User: The target is a VOC family protein from Sphingomonadales.

Target sequence: MEAPAERVPTDVRRLTILVRDIDASLRLYRDVLGLKVNYDAPVTVSGVALPAGVPGNRTRLVLLNGNDPWLGWIGLMQFIDPPLPDPGPPPTRLSLGGHVLVLNTDDAVKRCAMARQVPGVRFTAEPRLQVYPGRGGGPPIRVMGCAFFDPDGTFIELNQILD

Starting binder: GKEMTFYEADRLLRYLVKKAKNTKSPALKKLLKDMFQHVINFDAQASFAFKDYAAEERKFVKQWKKMLGEFKYLYAKAN

Folding the sequences together gives this model.
């Protein structure tokens, strides 16, 4: 008889990325990675809670999800009028406060080849087999993994679980 | 009925989707999609656009209660 799973008080519902060009981002997140668009609309920010832009700033917000309809969503938000200040060249390294977005996919080699065609995507690791110890002395866990920065400098680790 | 918050409506929706997972009623399937979209639309605006969350939540709940009543009716007819 299995013991009940311990419940924790917090779930990660969504990570929202502030982007300079939401259509460029969609080439990666929707077209390459296959995430489903569930919301795509203009949003005028109030300035009450989000410490970005100005009150009344016009934006476009897109919300995407994978197979779980409740958790693990990606948001993409572009400030249109006025745009947010240009942060300069995207990073080539991660710094403190940076984020690593870990994604599972069905065919890492194929998705990687598609991602390479997206303007602004910058690879740091080509697809390669990675092998991790199995839990409890079980068989090794085999992962085909690659890594790249998205057009705005969000770092992505894209993994296909092979076993 | 009972006064409800957005978070209670979101949690209830998860239950209703599970409860009616295998329905063959096209009307009930459509209603569940509309209820899900109603939740998404509120959630998308809530973090960034609302100046008065309580007022917007009252508007959301008013429509949600109508949809919930419709769910109860359609679910009873299908089962």
């Amino acid at each position: 008889m299995e013991a009940p799973a311990e419940r924790v008080p917090t779930d990660v519902r969504r990570l929202t990325i502030l982007v300079r060009d939401i259509d460029a981002s969609l080439r990666l997140y929707r077209d390459v990675l296959g995430l489903k668009v569930n919301y795509d609309a203009p949003v005028t920010v109030s300035g009450v809670a989000l410490p970005a832009g100005v009150p009344g700033n016009r934006t476009r917000l897109v919300l995407l999800n994978g197979n779980d309809p409740w958790l693990g969503w990606i948001g993409l938000m572009q400030f249109i009028d006025p745009p947010l200040p240009d942060p300069g060249p995207p990073p080539t390294r991660l710094s403190l406060g940076g984020h690593v977005l870990v994604l599972n996919t069905d065919d890492a080699v194929k998705r990687c080849a598609m991602a390479r065609q997206v303007p602004g995507v910058r690879f740091t690791a080509e697809p390669r087999l990675q092998v991790y110890p199995g839990r409890g002395g079980g068989p090794p866990i085999r992962v085909m993994g690659c890594a790249f920065f998205d057009p705005d400098g969000t770092f992505i680790e894209l993994n296909q679980i092979l076993d | 009925g009972k006064e409800m918050t957005f978070y209670e409506a979101d949690r209830l929706l998860r239950y209703l989707v599970k409860k009616a997972k295998n329905t063959k009623s096209p009307a009930l399937k459509k209603l569940l999609k509309d209820m899900f979209q109603h939740v998404i639309n509120f959630d998308a605006q809530a973090s960034f656009a609302f100046k008065d969350y309580a007022a917007e939540e009252r508007k959301f709940v008013k429509q949600w209660k109508k949809m919930l009543g419709e769910f109860k009716y359609l679910y009873a007819k299908a089962n």

All structures and outcomes here reflect a model's prediction of the interface, and none is a laboratory measurement.

In the binder's first helix, Tyr7 only grazes the target's Arg13. What would you anticipate for binding with Y7Q?

Expert: Essentially no predicted change. Gln7 makes no lasting contact with the target, so the ring probably contributes little. The starting design remains the reference for comparison.

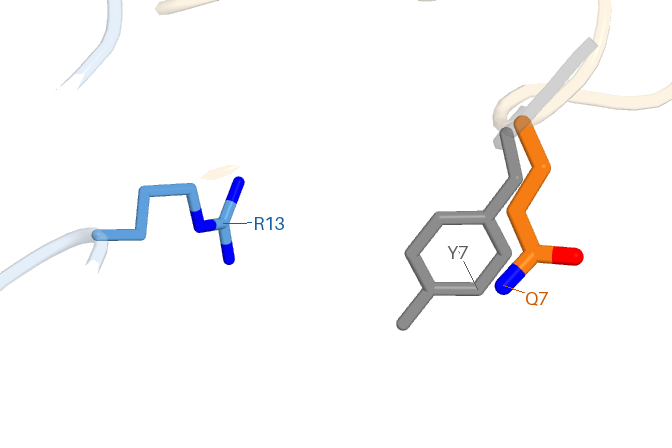
Y7Q beside the target's Arg13, with the old side chain in gray, the new one in orange and target residues in blue. These views use one predicted model apiece and draw its polar contacts as dashes; the text counts only contacts that most of the models share.

User: Binder Phe48, in the second helix, rests against the target's Leu50, Leu61 and Met77, and its backbone hydrogen-bonds to target Ser46. Does F48W tighten or loosen binding?

Expert: Seemingly neither, in the model. Trp48 keeps those contacts and also reaches the target's Thr16, Val45 and Ala49. Binder Gln45 gains a hydrogen bond to the backbone of target Pro42, while binder Ile40 loses touch with target Asn38. The pocket appears to accept a larger ring without rewarding it, and Phe48 stays.

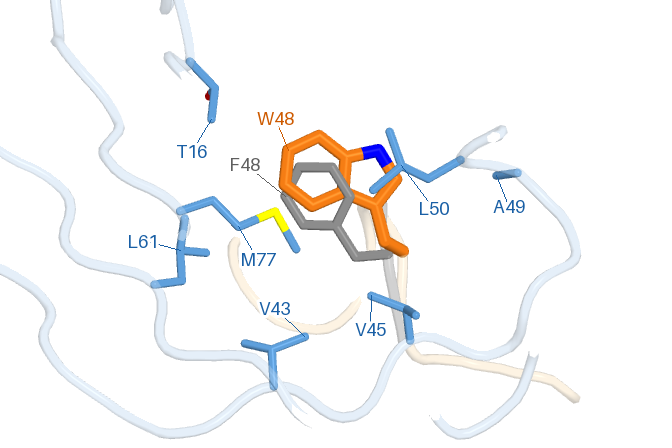
F48W among the target's Thr16, Val45, Ala49, Leu50, Leu61 and Met77.

User: The binder's Arg14 lies against target Trp70, its Ala49 brushes the target from Val43 to Ser46, and its loop residue Lys51 leans on target Ser46. Does R14M+A49S+K51T improve affinity?

Expert: No, predicted affinity drops. Met14 still meets Trp70 and Ser49 hydrogen-bonds to the backbone of target Thr44, but Thr51 hardly reaches Ser46, and binder Ile40 slips off target Asn38. Lost packing may outweigh the new bond, though no single replacement can be blamed. None is kept.

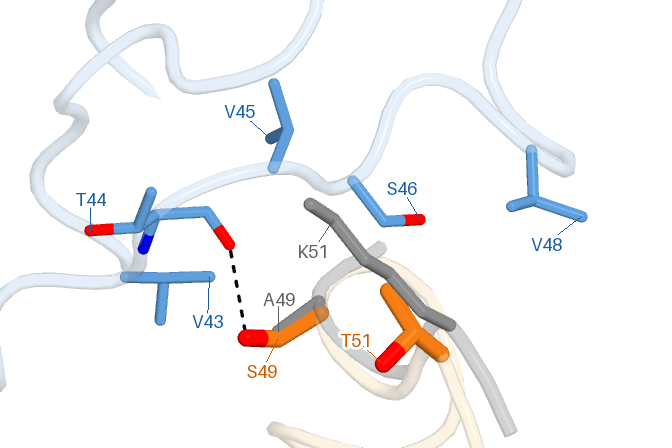
A49S and K51T near the target's Val43, Thr44, Val45 and Ser46.

User: What would you expect from F48Y, at the binder ring that sits against the target's Leu50, Leu61 and Met77?

Expert: A predicted improvement. Tyr48 preserves that packing and the backbone bonds to Ser46, and adds contact with target Val45 and a hydrogen bond to the target's Arg14. Binder Gln45 again bonds to target Pro42, but that also happens with tryptophan, to no benefit. The likelier cause is the hydroxyl, which finds a polar partner while the ring stays among hydrophobic side chains. This candidate becomes the reference.

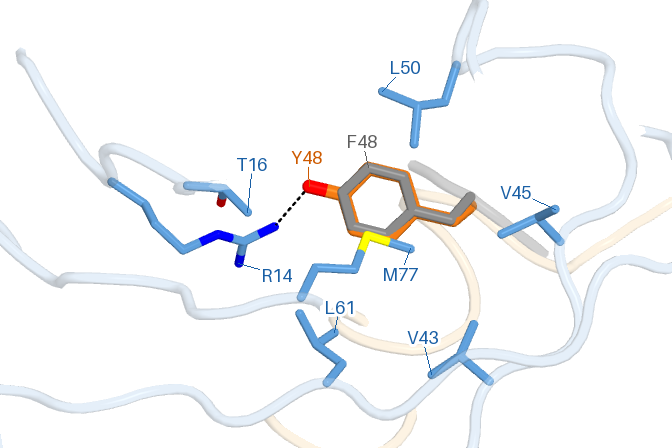
F48Y with the target's Arg14, Val45, Leu50, Leu61 and Met77.

User: Leu13, in the binder's first helix, packs against target Trp70. Is binding tighter or looser with L13M?

Expert: Neither, as far as the prediction shows. Met13 only skims Trp70, which suggests that close packing from this position is not critical. The reference keeps Leu13.

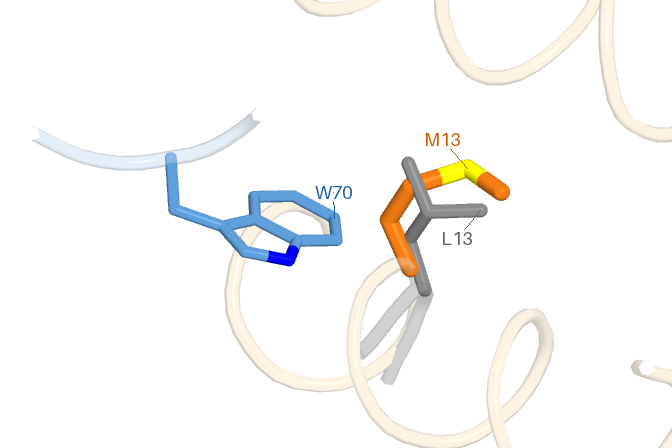
L13M next to the target's Trp70.

User: Binder Tyr48 bonds to the target's Arg14 and nestles against its Val45, Leu50, Leu61 and Met77. Does Y48E raise affinity?

Expert: No, computed affinity falls. Glu48 retains the backbone bonds to Ser46, but packs only against Met77 and forms no salt bridge with target Arg14. The binder's Ile40 and Gln45 also lose their contacts with target Asn38 and Pro42, respectively. A carboxylate is probably too short for the arginine and costly to bury in so oily a pocket. Tyr48 stays.

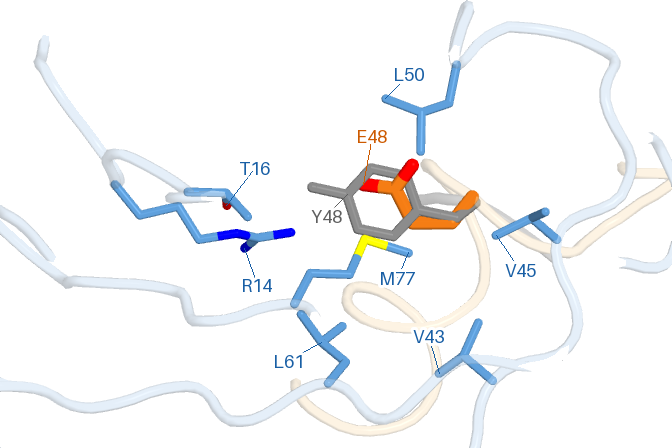
Y48E amid the target's Arg14, Val45, Leu50, Leu61 and Met77.

User: The binder's own Arg14 rests on target Trp70. What do you anticipate from R14H?

Expert: Much the same predicted binding. His14 also lies against Trp70, perhaps because its flat ring can stand in for arginine's flat guanidinium group. The reference is unchanged.

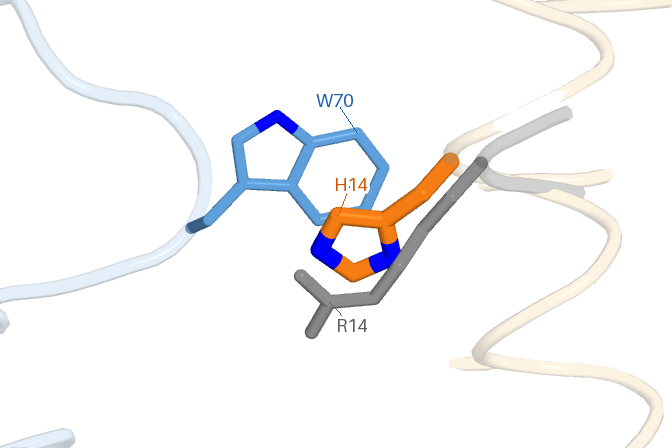
The binder's R14H beside the target's Trp70.

User: Does Y48H tighten or loosen binding, given that binder Tyr48 spans the hydrophobic pocket and reaches target Arg14?

Expert: It loosens it, by the look of the prediction. His48 holds on to the target's Val45, Ser46, Leu50 and Met77, but misses Leu61 and Arg14. Binder Phe36, Ile40 and Gln45 also let go of target Pro69, Asn38 and Pro42, respectively. A smaller, more polar ring seems to underfill the pocket and unsettle the helix, so tyrosine remains.

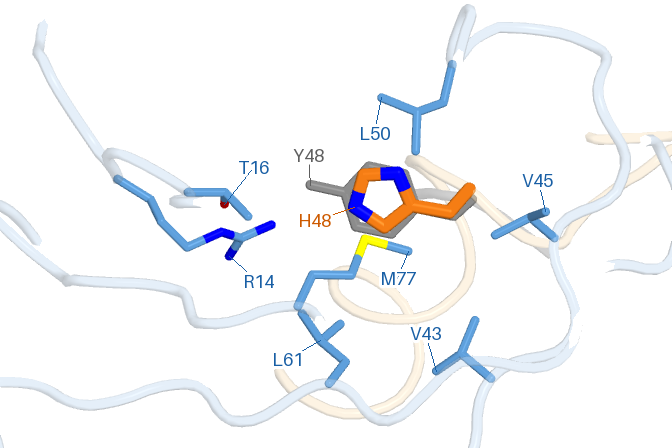
Y48H with the target's Arg14, Val45, Leu50, Leu61 and Met77.

User: In the binder, Arg14 touches target Trp70, Gln37 hydrogen-bonds to the backbone of target Asn38, and Ala49 lightly meets the target from Val43 to Ser46. Does R14N+Q37M+A49M improve affinity?

Expert: No, predicted affinity drops sharply. The model cannot place this binder with confidence, so there are no new contacts to interpret. Methionine cannot reproduce glutamine's hydrogen bond and might be crowded at position 49, but these are guesses, and the replacements cannot be separated. All are discarded.

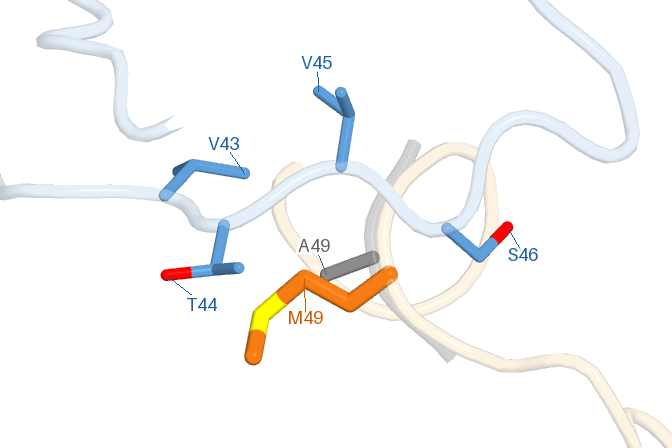
A49M near the target's Val43, Thr44, Val45 and Ser46.

User: Phe36, in the binder's second helix, packs against the target's Pro69 and Trp70. What outcome would you expect for F36R?

Expert: An improvement in modelled binding. Arg36 still lies against Trp70, and it hydrogen-bonds to target Asn65 and the backbone of Pro69. Arginine likely suits this spot because its long side chain supplies packing while its tip reaches polar groups that phenylalanine cannot bond to. The reference now carries F48Y+F36R.

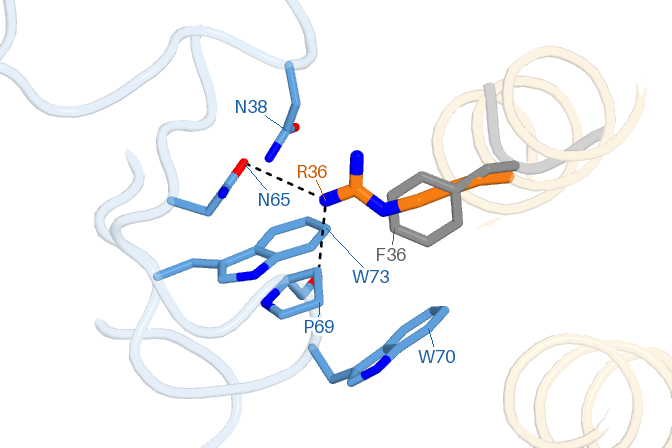
F36R with the target's Asn38, Asn65, Pro69, Trp70 and Trp73.

User: Binder Asn41, on the same helix, touches target Tyr39. Is binding tightened or loosened by N41Y?

Expert: Greatly loosened, the model suggests. Tyr41 still contacts Tyr39, but binder Arg36 comes off target Trp70 and binder Tyr48 loses its bond to target Arg14. The bulky ring may shift the helix enough to disturb contacts on either side. Asn41 is retained.

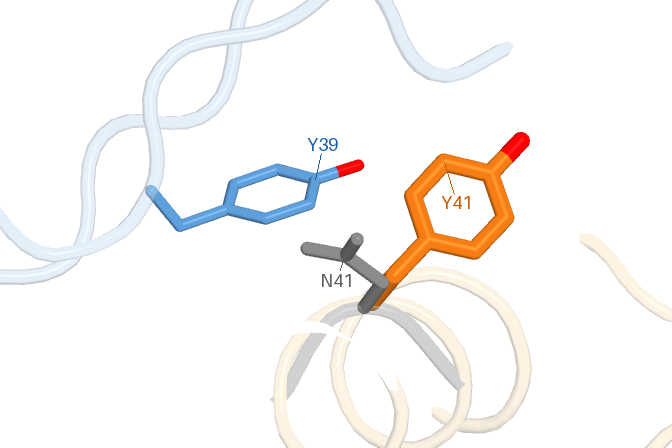
N41Y against the target's Tyr39.

User: Binder Ala44 also sits against target Tyr39. Does A44W increase affinity?

Expert: No, computed affinity falls steeply. Trp44 extends to the target's Val43, Leu61 and Leu63, and binder Asp10 gains a salt bridge with target Arg13. However, binder Arg14 now comes near that same positive charge. Binder Arg36 and Gln37 lose their bonds to the target backbone, with Gln37 switching to the side chain of Asn38, and binder Ile40 leaves Asn38. Alanine probably lets the helix sit close, whereas tryptophan wedges it out of position. Ala44 stays.

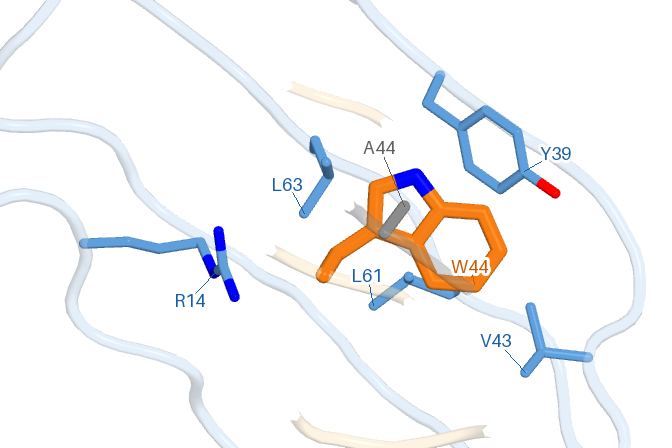
A44W among the target's Arg14, Tyr39, Val43, Leu61 and Leu63.

User: In the binder's first helix, Val17 touches target Trp70, while Lys18 has no stable target contact. Nor does Trp64 in its third helix. What would you anticipate from V17W+K18E+W64F?

Expert: Better predicted binding. Trp17 covers the target's Pro69 as well as Trp70, and Glu18 and Phe64 make no persistent contact. A broad ring against proline and tryptophan is a plausible explanation, but the other replacements could act through the binder's fold or charge, so none gets individual credit. All three enter the reference.

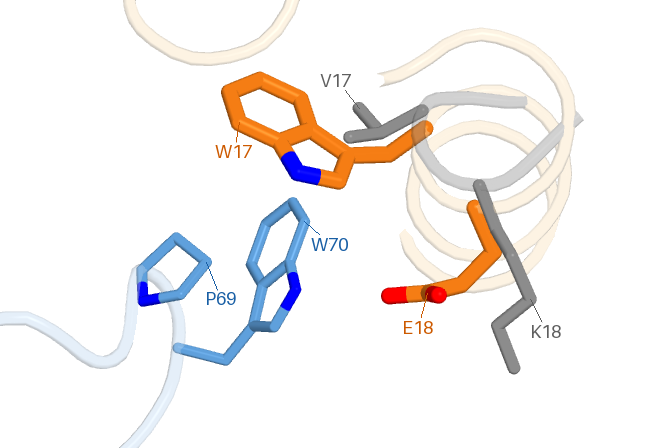
V17W and K18E, shown with the target's Pro69 and Trp70.

User: Binder Arg14 still rests on target Trp70. Does R14L make binding tighter or looser?

Expert: Looser, according to the model. Leu14 also packs against Trp70, so the contacts do not explain the decline. Since histidine is tolerated in an earlier reference, a flat, polar group may suit this position better than a branched hydrocarbon. The binder keeps Arg14.

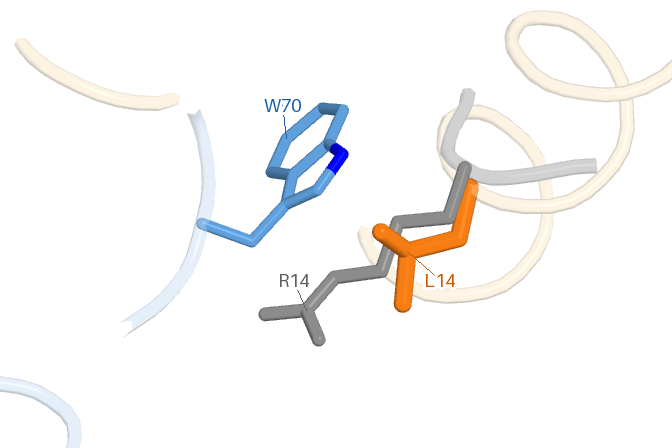
The binder's R14L next to the target's Trp70.

User: Ile40, in the binder's second helix, fits against the target's Asn38, Tyr39 and Trp73. Does I40Y improve affinity?

Expert: No, predicted affinity drops a long way. Tyr40 keeps Asn38 and Trp73 and bonds to the backbone of target Pro69, but gives up Tyr39. Binder Trp17 leaves Pro69, and binder Arg36 loses its bonds to Pro69 and Asn65. New salt bridges, from binder Asp10 to target Arg13 and binder Arg14 to target Asp11, do not compensate, nor does a bond from binder Tyr48 to target Thr16. The long ring seems to displace its neighbors, and Ile40 stays.

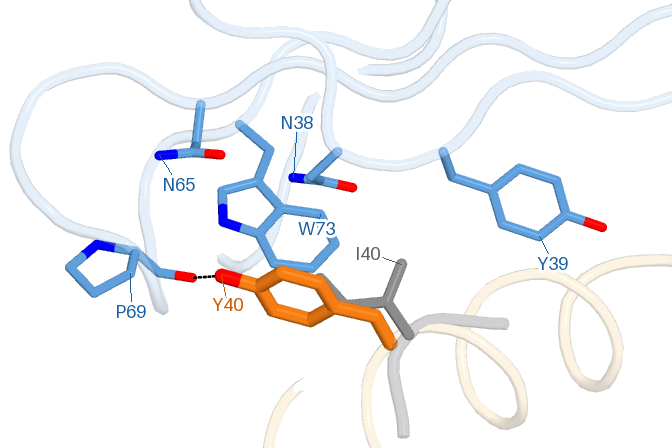
I40Y with the target's Asn38, Tyr39, Asn65, Pro69 and Trp73.

User: What would you expect from I40V, at that same binder contact with the target's Asn38, Tyr39 and Trp73?

Expert: A large predicted decline. Val40 still meets Tyr39 and Trp73 but not Asn38, and binder Tyr48 loses its bond to target Arg14. That is a heavy cost for one carbon. With tyrosine also faring badly, the site appears to need a closely matched shape, and the reference keeps isoleucine.

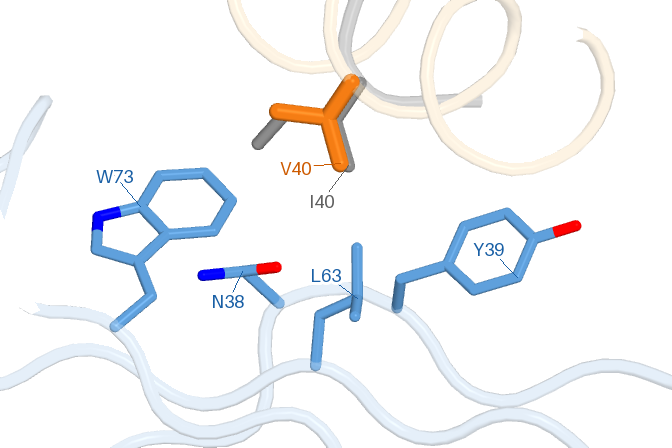
I40V among the target's Asn38, Tyr39, Leu63 and Trp73.

User: Which design is best overall, and what does this target want from a binder?

Expert: The best carries V17W+K18E+F36R+F48Y+W64F. It is predicted to bind far better than the starting design, with a confidently modelled interface.

Final binder: GKEMTFYEADRLLRYLWEKAKNTKSPALKKLLKDMRQHVINFDAQASYAFKDYAAEERKFVKQFKKMLGEFKYLYAKAN

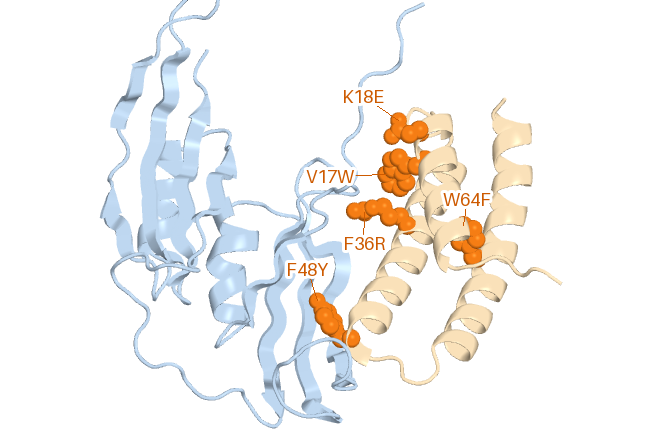
The final complex, with the target in pale blue, the binder in pale orange and side chains that differ from the start as orange spheres.

The predictions favor an interface carried by the binder's second helix. Position 48 suits a sizeable aromatic ring against the target's Val45, Leu50, Leu61 and Met77, preferably tyrosine to reach target Arg14. Position 36 favors arginine, which combines packing with hydrogen bonds around target Asn65, Pro69 and Trp70. Between them, the preference is for isoleucine at 40 and compact side chains, asparagine and alanine, at 41 and 44, facing target Tyr39. The binder's Gln37 and Gln45 add hydrogen bonds, and its Asp43 pairs with target Arg13.

The binder's first helix covers target Trp70, with arginine or histidine at 14 and possibly a benefit from tryptophan at 17. Positions 7 and 13 tolerate the replacements tried.

The predictions argue against bulky rings at binder positions 40, 41 and 44, valine at 40, glutamate or histidine at 48, and leucine at 14. Added contacts appear most useful when they leave the existing hydrogen bonds and packing in place.